The target is a putative endonuclease from Bacteroidota, possibly a single domain of it.

Target sequence: MENSKFYVYILYSVTVDKFYIGYTSNLEERIIRHNQKSKGFTGQFNDWELKYHEVFSSKHEAMTREKQIKNWKSRTKILELINKI

Starting minibinder sequence: HMSAEELRRRIRELIREILELLRKYNFPKAFKRRITRFAREEHGRLMRMSYRELRELKDDAEEFIELLKANAEYDENDRQ

Backbone model:
Amino acid sequence: MENSKFYVYILYSVTVDKFYIGYTSNLEERIIRHNQKSKGFTGQFNDWELKYHEVFSSKHEAMTREKQIKNWKSRTKILELINKI
Amino acid sequence: HMSAEELRRRIRELIREILELLRKYNFPKAFKRRITRFAREEHGRLMRMSYRELRELKDDAEEFIELLKANAEYDENDRQ
Repeated sequence: MENSKFYVYILYSVTVDKFYIGYTSNLEERIIRHNQKSKGFTGQFNDWELKYHEVFSSKHEAMTREKQIKNWKSRTKILELINKI
Repeated sequence: HMSAEELRRRIRELIREILELLRKYNFPKAFKRRITRFAREEHGRLMRMSYRELRELKDDAEEFIELLKANAEYDENDRQ
């Protein structure tokens, strides 16, 4: 019943050649929402592709990780994360 | 807690910030034009929007600003 998983995710849009970092308890729904042709500013482009995600058991951990990645403020570090094997 | 007029005022502020970010940072020209046109259209509709539409637009605009800022900052850092 309750959602016990939280995700930190990175999306990429070819249209703007940019990354988006976020967190959510429902990854598939969130990706659909980012790509939904809608009336909002975010709906003015809809080619977001999931490039990376991490799973956490608590919201706090996911929020902390999201901040950590955002605080890198570096496209290069984001690319390194996405491409780690 | 916010009244409709407070929401409209906030949305106008958010629109101004979006346009300033587009002017300040290097985004594709077609993207800037599309966002600028949309911003103008929504600004002109503010008095006709329902309370729910105003709330949704405010939240969407705030999310969009975070997206623009994050991407602009990433580009700045990588140029070093």

All structures and binding effects described here are computed, and none has been measured experimentally.

## Variant 1: D60A

Alanine replaces Asp60 in helix 3 of the binder. The starting design has no reliable placement on the target, so Asp60 has no assignable partners. The edit is predicted to be harmless. The placement stays uncertain, and the starting design is kept.

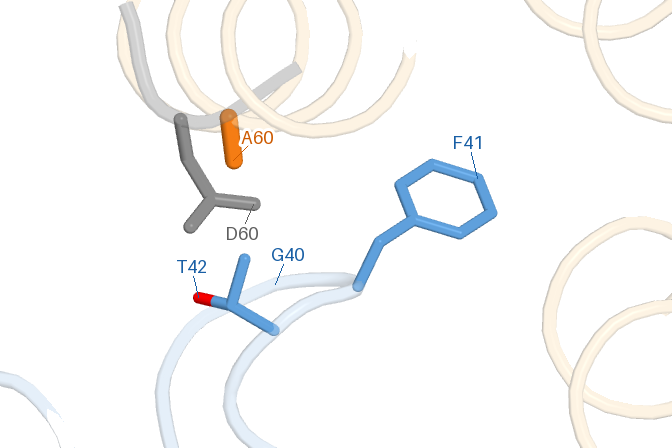
D60A near target Gly40, Phe41 and Thr42, with the old side chain gray, the new one orange and target residues blue. In every panel, a dashed line is a polar contact in that particular model; the description keeps to bonds found in a majority of the models.

## Variant 2: E63K

Binder Glu63, also in helix 3 and without assignable partners, becomes lysine. This charge reversal is predicted to be helpful, and the variant becomes the best design so far. The binder now adopts a defined position, with Lys63 just grazing target Thr42. So faint a contact does not explain the gain, though the changed charge may contribute.

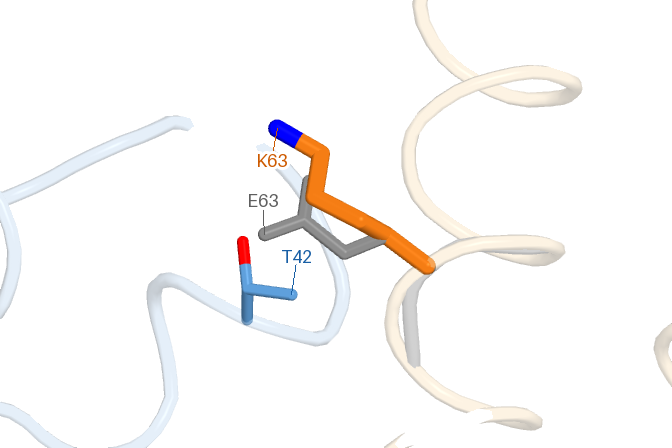
E63K beside target Thr42, with the old binder overlaid on the new pose.

## Variant 3: D75H

In helix 3, binder Asp75 forms a salt bridge with target Lys18. Changing it to histidine is predicted to be harmful. The binder loses its defined position, probably because a mostly neutral histidine cannot replace the negative charge facing the lysine.

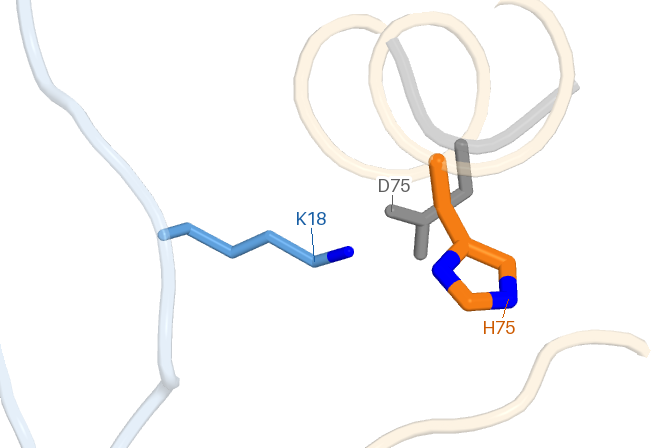
D75H next to target Lys18.

## Variant 4: F64Y and N77S

Binder Phe64, in helix 3, lies against target Phe41, Thr42 and Phe45. Binder Asn77, in a loop, touches target Lys73 and hydrogen-bonds to its backbone. Making them tyrosine and serine, respectively, is predicted to be very harmful, and no dependable complex emerges. Burying a hydroxyl among aromatic rings may be costly, as may losing the hydrogen bond, but the two effects cannot be separated.

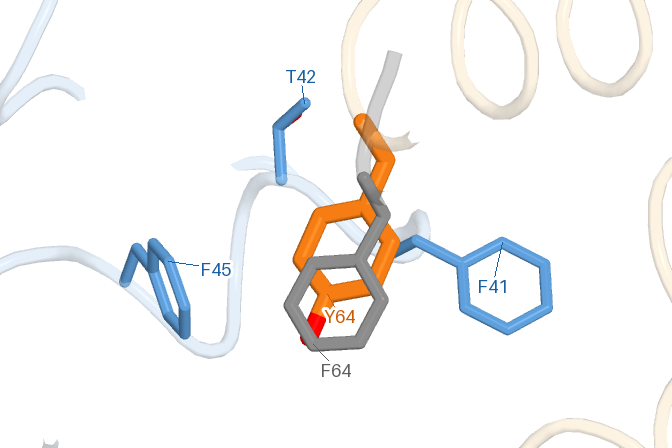
F64Y among target Phe41, Thr42 and Phe45.

## Variant 5: E73D

Glu73 in binder helix 3 rests against target Lys73 and forms a salt bridge with it. Shortening it to aspartate is predicted to be harmless, though it is not carried forward. Asp73 has no lasting target contact, and binder Asp78 loses its hydrogen bond to the backbone of target Thr76. These interactions seem to contribute little.

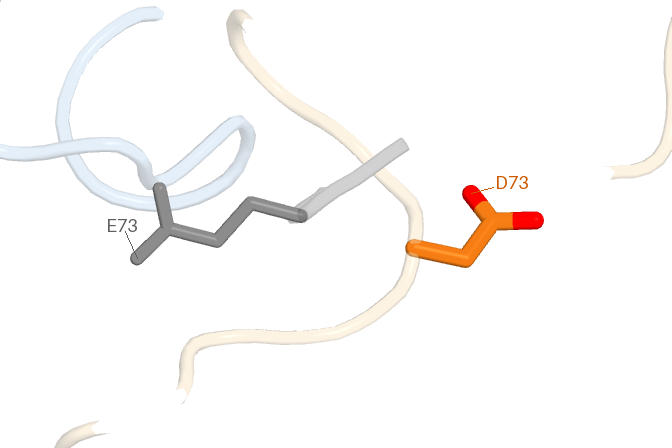
E73D with the old binder overlaid on the new pose and no target residue near enough to draw.

## Variant 6: Y74W

Tryptophan replaces binder Tyr74, a helix 3 residue that touches target Ile21, Lys73 and Ile78. The predicted effect is neutral, so tyrosine stays. Trp74 still meets Ile21 and Lys73, while the Ile78 contact and the salt bridge from binder Glu73 disappear. Another large aromatic ring apparently covers enough of this surface.

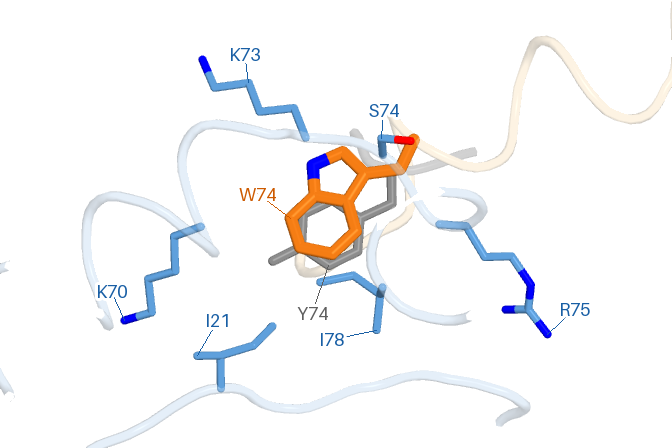
Y74W with target Ile21, Lys73, Ile78 and their neighbours.

## Variant 7: E73Y

Binder Glu73, the salt-bridge partner of target Lys73, now becomes tyrosine. The edit is predicted to be harmless, leaving the best design so far unchanged. Tyr73 only brushes the lysine, which again suggests that the charge pair is dispensable.

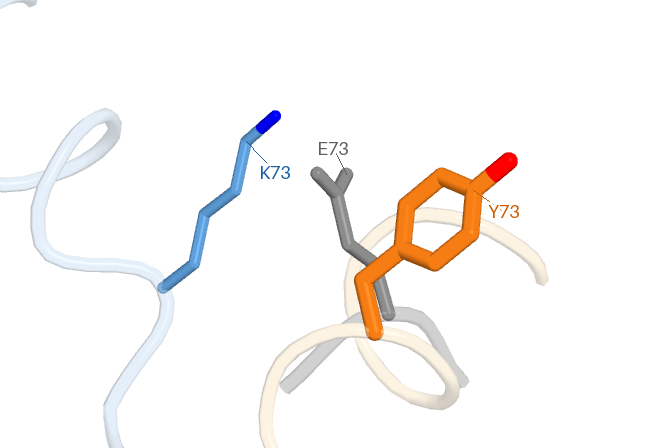
E73Y beside target Lys73.

## Variant 8: Y74L

Leucine takes the place of binder Tyr74, whose ring meets target Ile21, Lys73 and Ile78. This is predicted to be harmful, and the binder can no longer be placed reliably. Since tryptophan is tolerated, the position probably needs a broad aromatic surface, which the smaller, branched leucine lacks despite being hydrophobic.

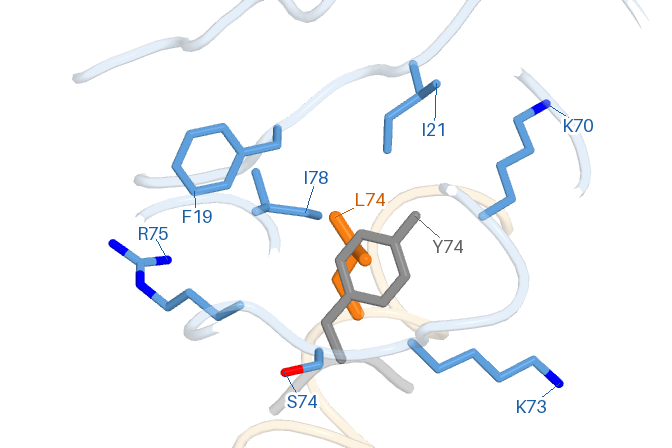
Y74L amid target residues including Phe19, Ile21, Lys73 and Ile78.

## Variant 9: I35R

Ile35, in binder helix 2, sits against target Phe41 and Gln44. An arginine here is predicted to be harmful. The arrangement of the complex becomes uncertain, plausibly because a long, charged side chain fits poorly where a compact nonpolar one covers Phe41.

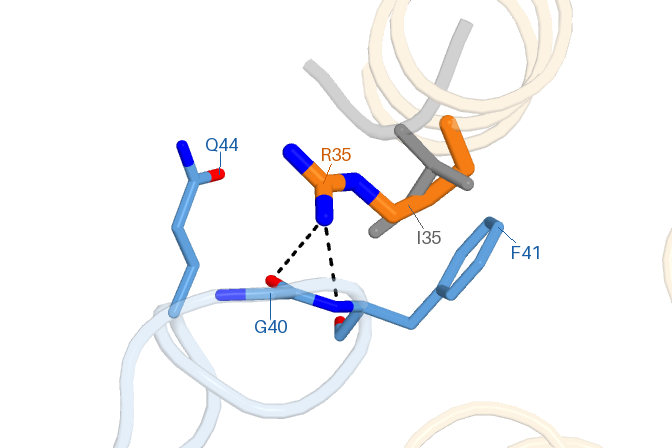
I35R near target Gly40, Phe41 and Gln44.

## Variant 10: D60Y

In the best design so far, binder Asp60 touches target Gly40 and Thr42, and hydrogen-bonds to the backbone of Phe41 and Thr42 and to the Thr42 side chain. Replacing it with tyrosine is predicted to be harmful, and the binder finds no settled position. A small carboxylate likely suits these closely spaced polar groups better than a bulky ring. D60A may have been harmless because the starting design had no defined interface to lose.

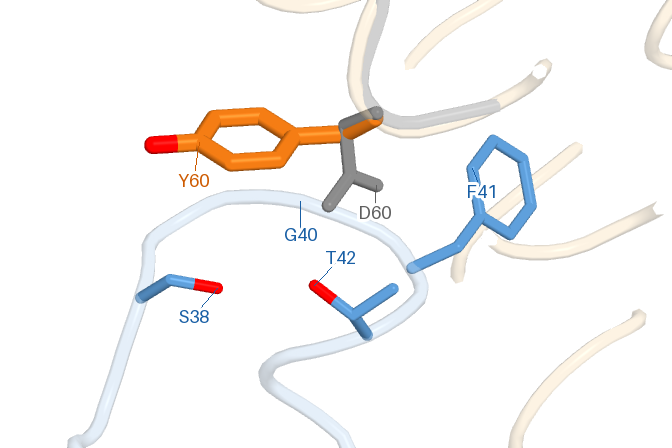
D60Y overlaid on the earlier design's pose, near target Ser38, Gly40, Phe41 and Thr42.

## Variant 11: E73V

Valine removes the charge that binder Glu73 offers to target Lys73. The change is predicted to be harmless and is not retained. Val73 still touches the lysine, while binder Asn71 and Asp78 lose their hydrogen bonds to the backbone of target Phe19 and Thr76, respectively. With acidic, aromatic and aliphatic side chains all accepted, position 73 looks permissive.

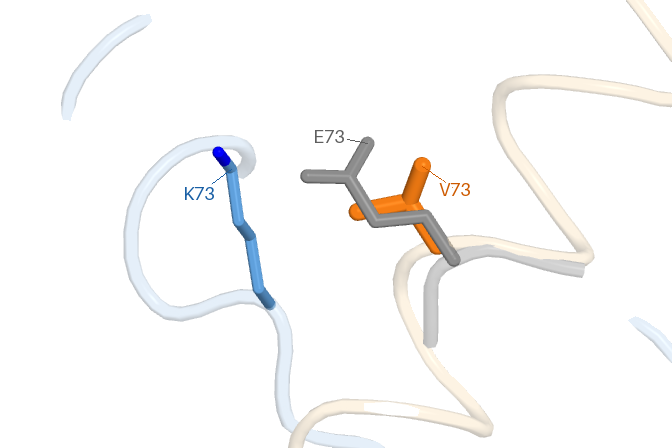
E73V next to target Lys73.

## Variant 12: I18A and A39S

Binder Ile18 in helix 1 and Ala39 in helix 2 both touch target Phe41. Changing them to alanine and serine, respectively, is predicted to be harmful. No clear binding geometry remains. One edit removes nonpolar bulk and the other adds a hydroxyl, so either or both could spoil the pocket around the ring.

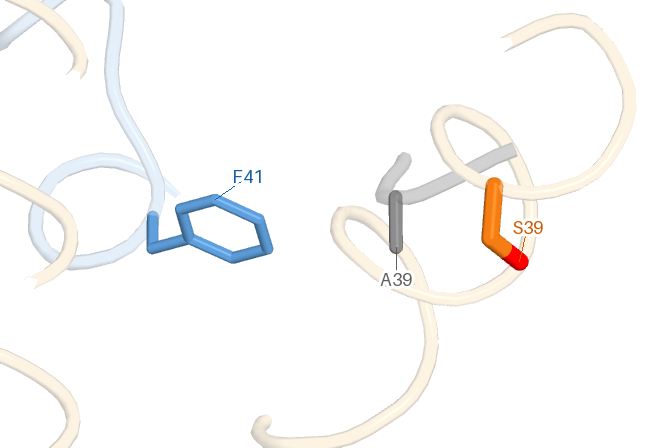
A39S overlaid on the earlier design's pose, beside target Phe41.

## Variant 13: A61F

Binder Ala61, in helix 3, contacts target Phe41 and here becomes phenylalanine. The edit is predicted to be very harmful, leaving the binder without a trustworthy placement. The added ring probably fills space that Phe41 needs: a small residue can serve a pocket by leaving room.

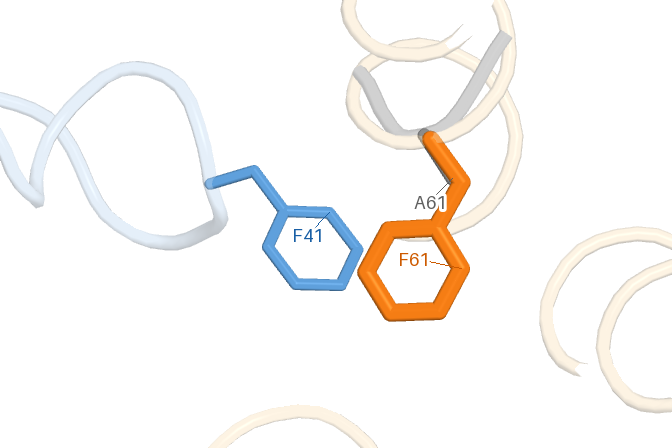
A61F beside target Phe41.

## Variant 14: P28I

Pro28, in a binder loop, leans on target Val16. Isoleucine in its place is predicted to make little difference, and proline is kept. Ile28 touches target Asp17 instead, while binder Glu73 loses its salt bridge and binder Tyr74 parts from target Ile21 and Ile78. The contacts do not explain why these losses are tolerated.

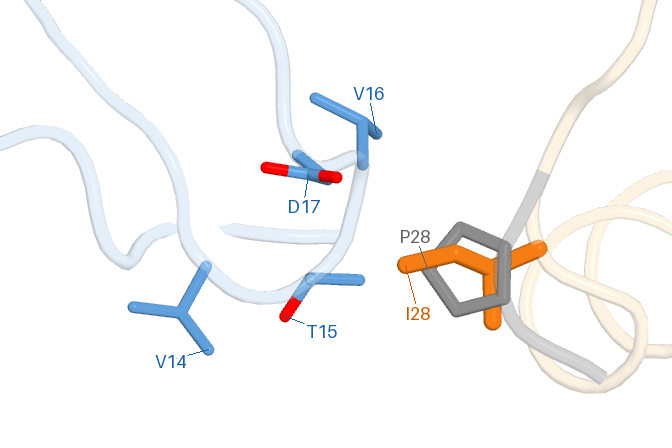
P28I along target Val14, Thr15, Val16 and Asp17.

## Variant 15: N71V

Asn71, in binder helix 3, touches target Lys18 and hydrogen-bonds to the backbone of target Phe19. Replacing it with valine is predicted to be very helpful, and the best design so far now carries E63K and N71V.

Val71 nestles against target Lys18, Tyr20 and Trp48. Their aromatic rings and the lysine's hydrocarbon stem likely favor a nonpolar partner. The wider interface also shifts: binder Asn26 gains a backbone hydrogen bond to target Lys18, and binder Phe31 and Tyr74 reach target Thr15 and Phe19, respectively. Meanwhile, binder Arg34, Leu67 and Tyr74 give up packing against target Gln44, Trp48 and Lys73, in that order.

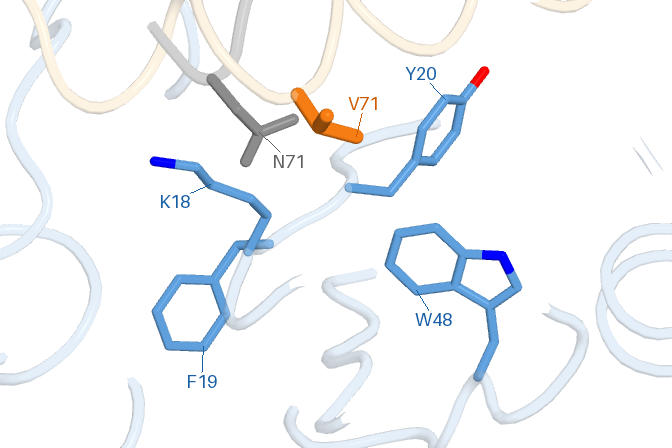
N71V among target Lys18, Phe19, Tyr20 and Trp48.

## Variant 16: F38V

Binder Phe38, in helix 2, spans target Gly40, Phe41 and Gln44. Trimming it to valine is predicted to be harmful. Val38 reaches only Phe41, binder Arg34 loses its hydrogen bond to the Gln44 backbone, and binder Pro28 leaves target Asp17. New packing of binder Arg34 and Leu68 against target Gln44 and Phe45 apparently cannot make up for the ring's coverage.

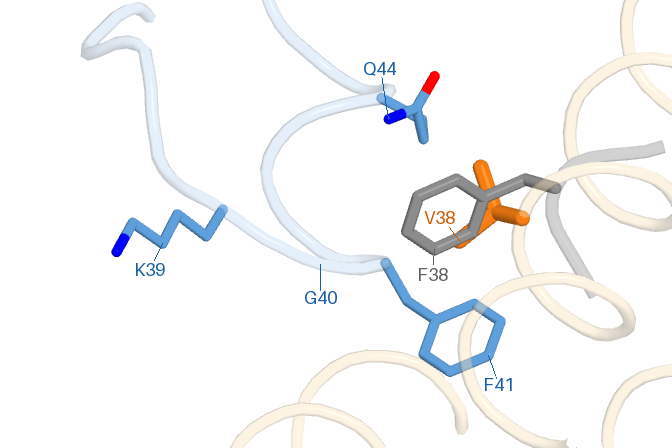
F38V near target Lys39, Gly40, Phe41 and Gln44.

## Variant 17: N26Q and D60H

Binder loop residue Asn26, with its backbone hydrogen bond to target Lys18, becomes glutamine. Binder Asp60, which touches target Gly40 and hydrogen-bonds with Phe41 and Thr42, becomes histidine. Together the edits are predicted to be harmful.

Gln26 keeps the backbone bond, but His60 trades the aspartate's network for contact with target Lys39 and a hydrogen bond to its backbone. Target Tyr20 gains binder Ala70 as a partner but loses Tyr74, and binder Asp78 loses a hydrogen bond to target Thr76. The histidine is the likelier cause, although neither edit is tested alone.

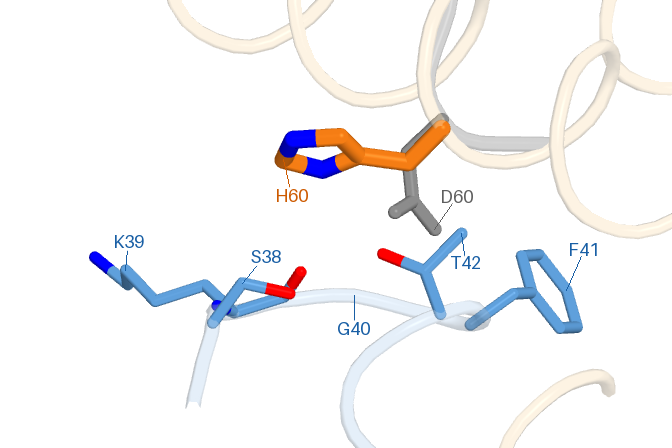
D60H beside the target stretch from Ser38 to Thr42.

## Variant 18: I18V

Valine shortens binder Ile18, which reaches target Phe41 from helix 1. Predicted to be harmless, the edit leaves the best design so far as it is. Val18 makes no persistent target contact, so this particular touch on Phe41 seems expendable.

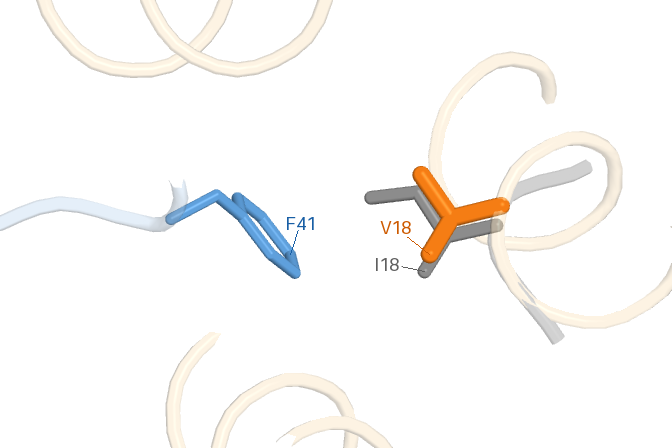
I18V near target Phe41.

## Variant 19: N26R and F64A

Arginine replaces binder Asn26, whose backbone bonds to target Lys18, and alanine replaces binder Phe64, which meets target Phe41, Thr42 and Phe45. The pair is predicted to be helpful, and both edits are carried forward.

Arg26 keeps the backbone bond and adds a salt bridge with target Asp17, although it lies near the positive charges of target Lys18 and Arg75. Ala64 still touches Phe41 and Phe45. Binder Asp60 gains a hydrogen bond to target Ser38, and binder Leu68 and Val71 pick up target Phe45 and Phe19. In exchange, Asp60 and Val71 lose packing against target Phe41 and Trp48, and binder Tyr74 loses a backbone hydrogen bond with target Arg75. The gain may reflect the new charge pair, less crowding at position 64, or both.

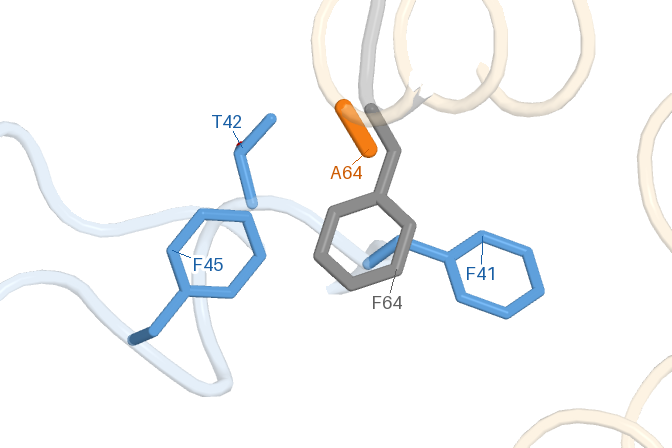
F64A among target Phe41, Thr42 and Phe45.

## What the target wants

The best design overall carries N26R, E63K, F64A and N71V. It is predicted to be far better than the start, with a well-defined interface.

Final sequence: HMSAEELRRRIRELIREILELLRKYRFPKAFKRRITRFAREEHGRLMRMSYRELRELKDDAEKAIELLKAVAEYDENDRQ

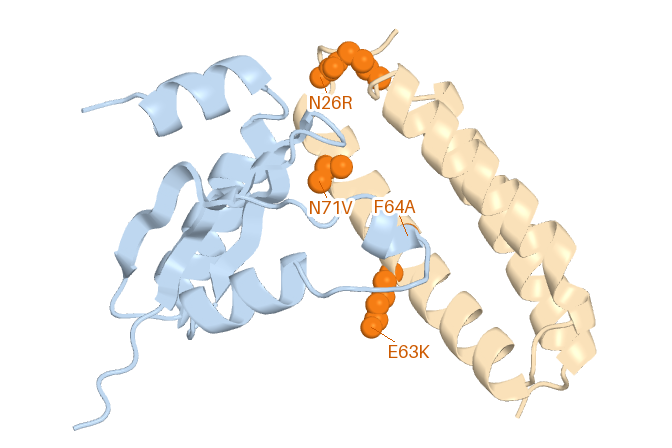
The final complex, with the target pale blue, the binder pale orange and side chains that differ from the start as orange spheres.

The predictions favor a nonpolar pocket around target Phe41, lined by binder Ile15, Ile18, Ile35, Phe38, Ala39, Leu57, Ala61 and Ala64. Size matters within it: position 38 does better with a ring, 61 with a small side chain, and 18 tolerates valine. Beside the pocket, they favor aspartate at binder position 60 for hydrogen bonds to target Ser38, Phe41 and Thr42.

Along the target strand from Lys18 to Ile21, the predictions favor a compact hydrophobic residue at binder position 71, a large aromatic at 74 and an acid at 75. Lysine at 63 helps for unclear reasons, arginine at 26 and alanine at 64 are supported only as a pair, and positions 28 and 73 accept the replacements tried.

They argue against arginine at binder position 35, valine at 38, bulky rings at 60 or 61, leucine at 74 and histidine at 75. Hydroxyl groups in the Phe41 pocket are also suspect, though each is tried only alongside another edit.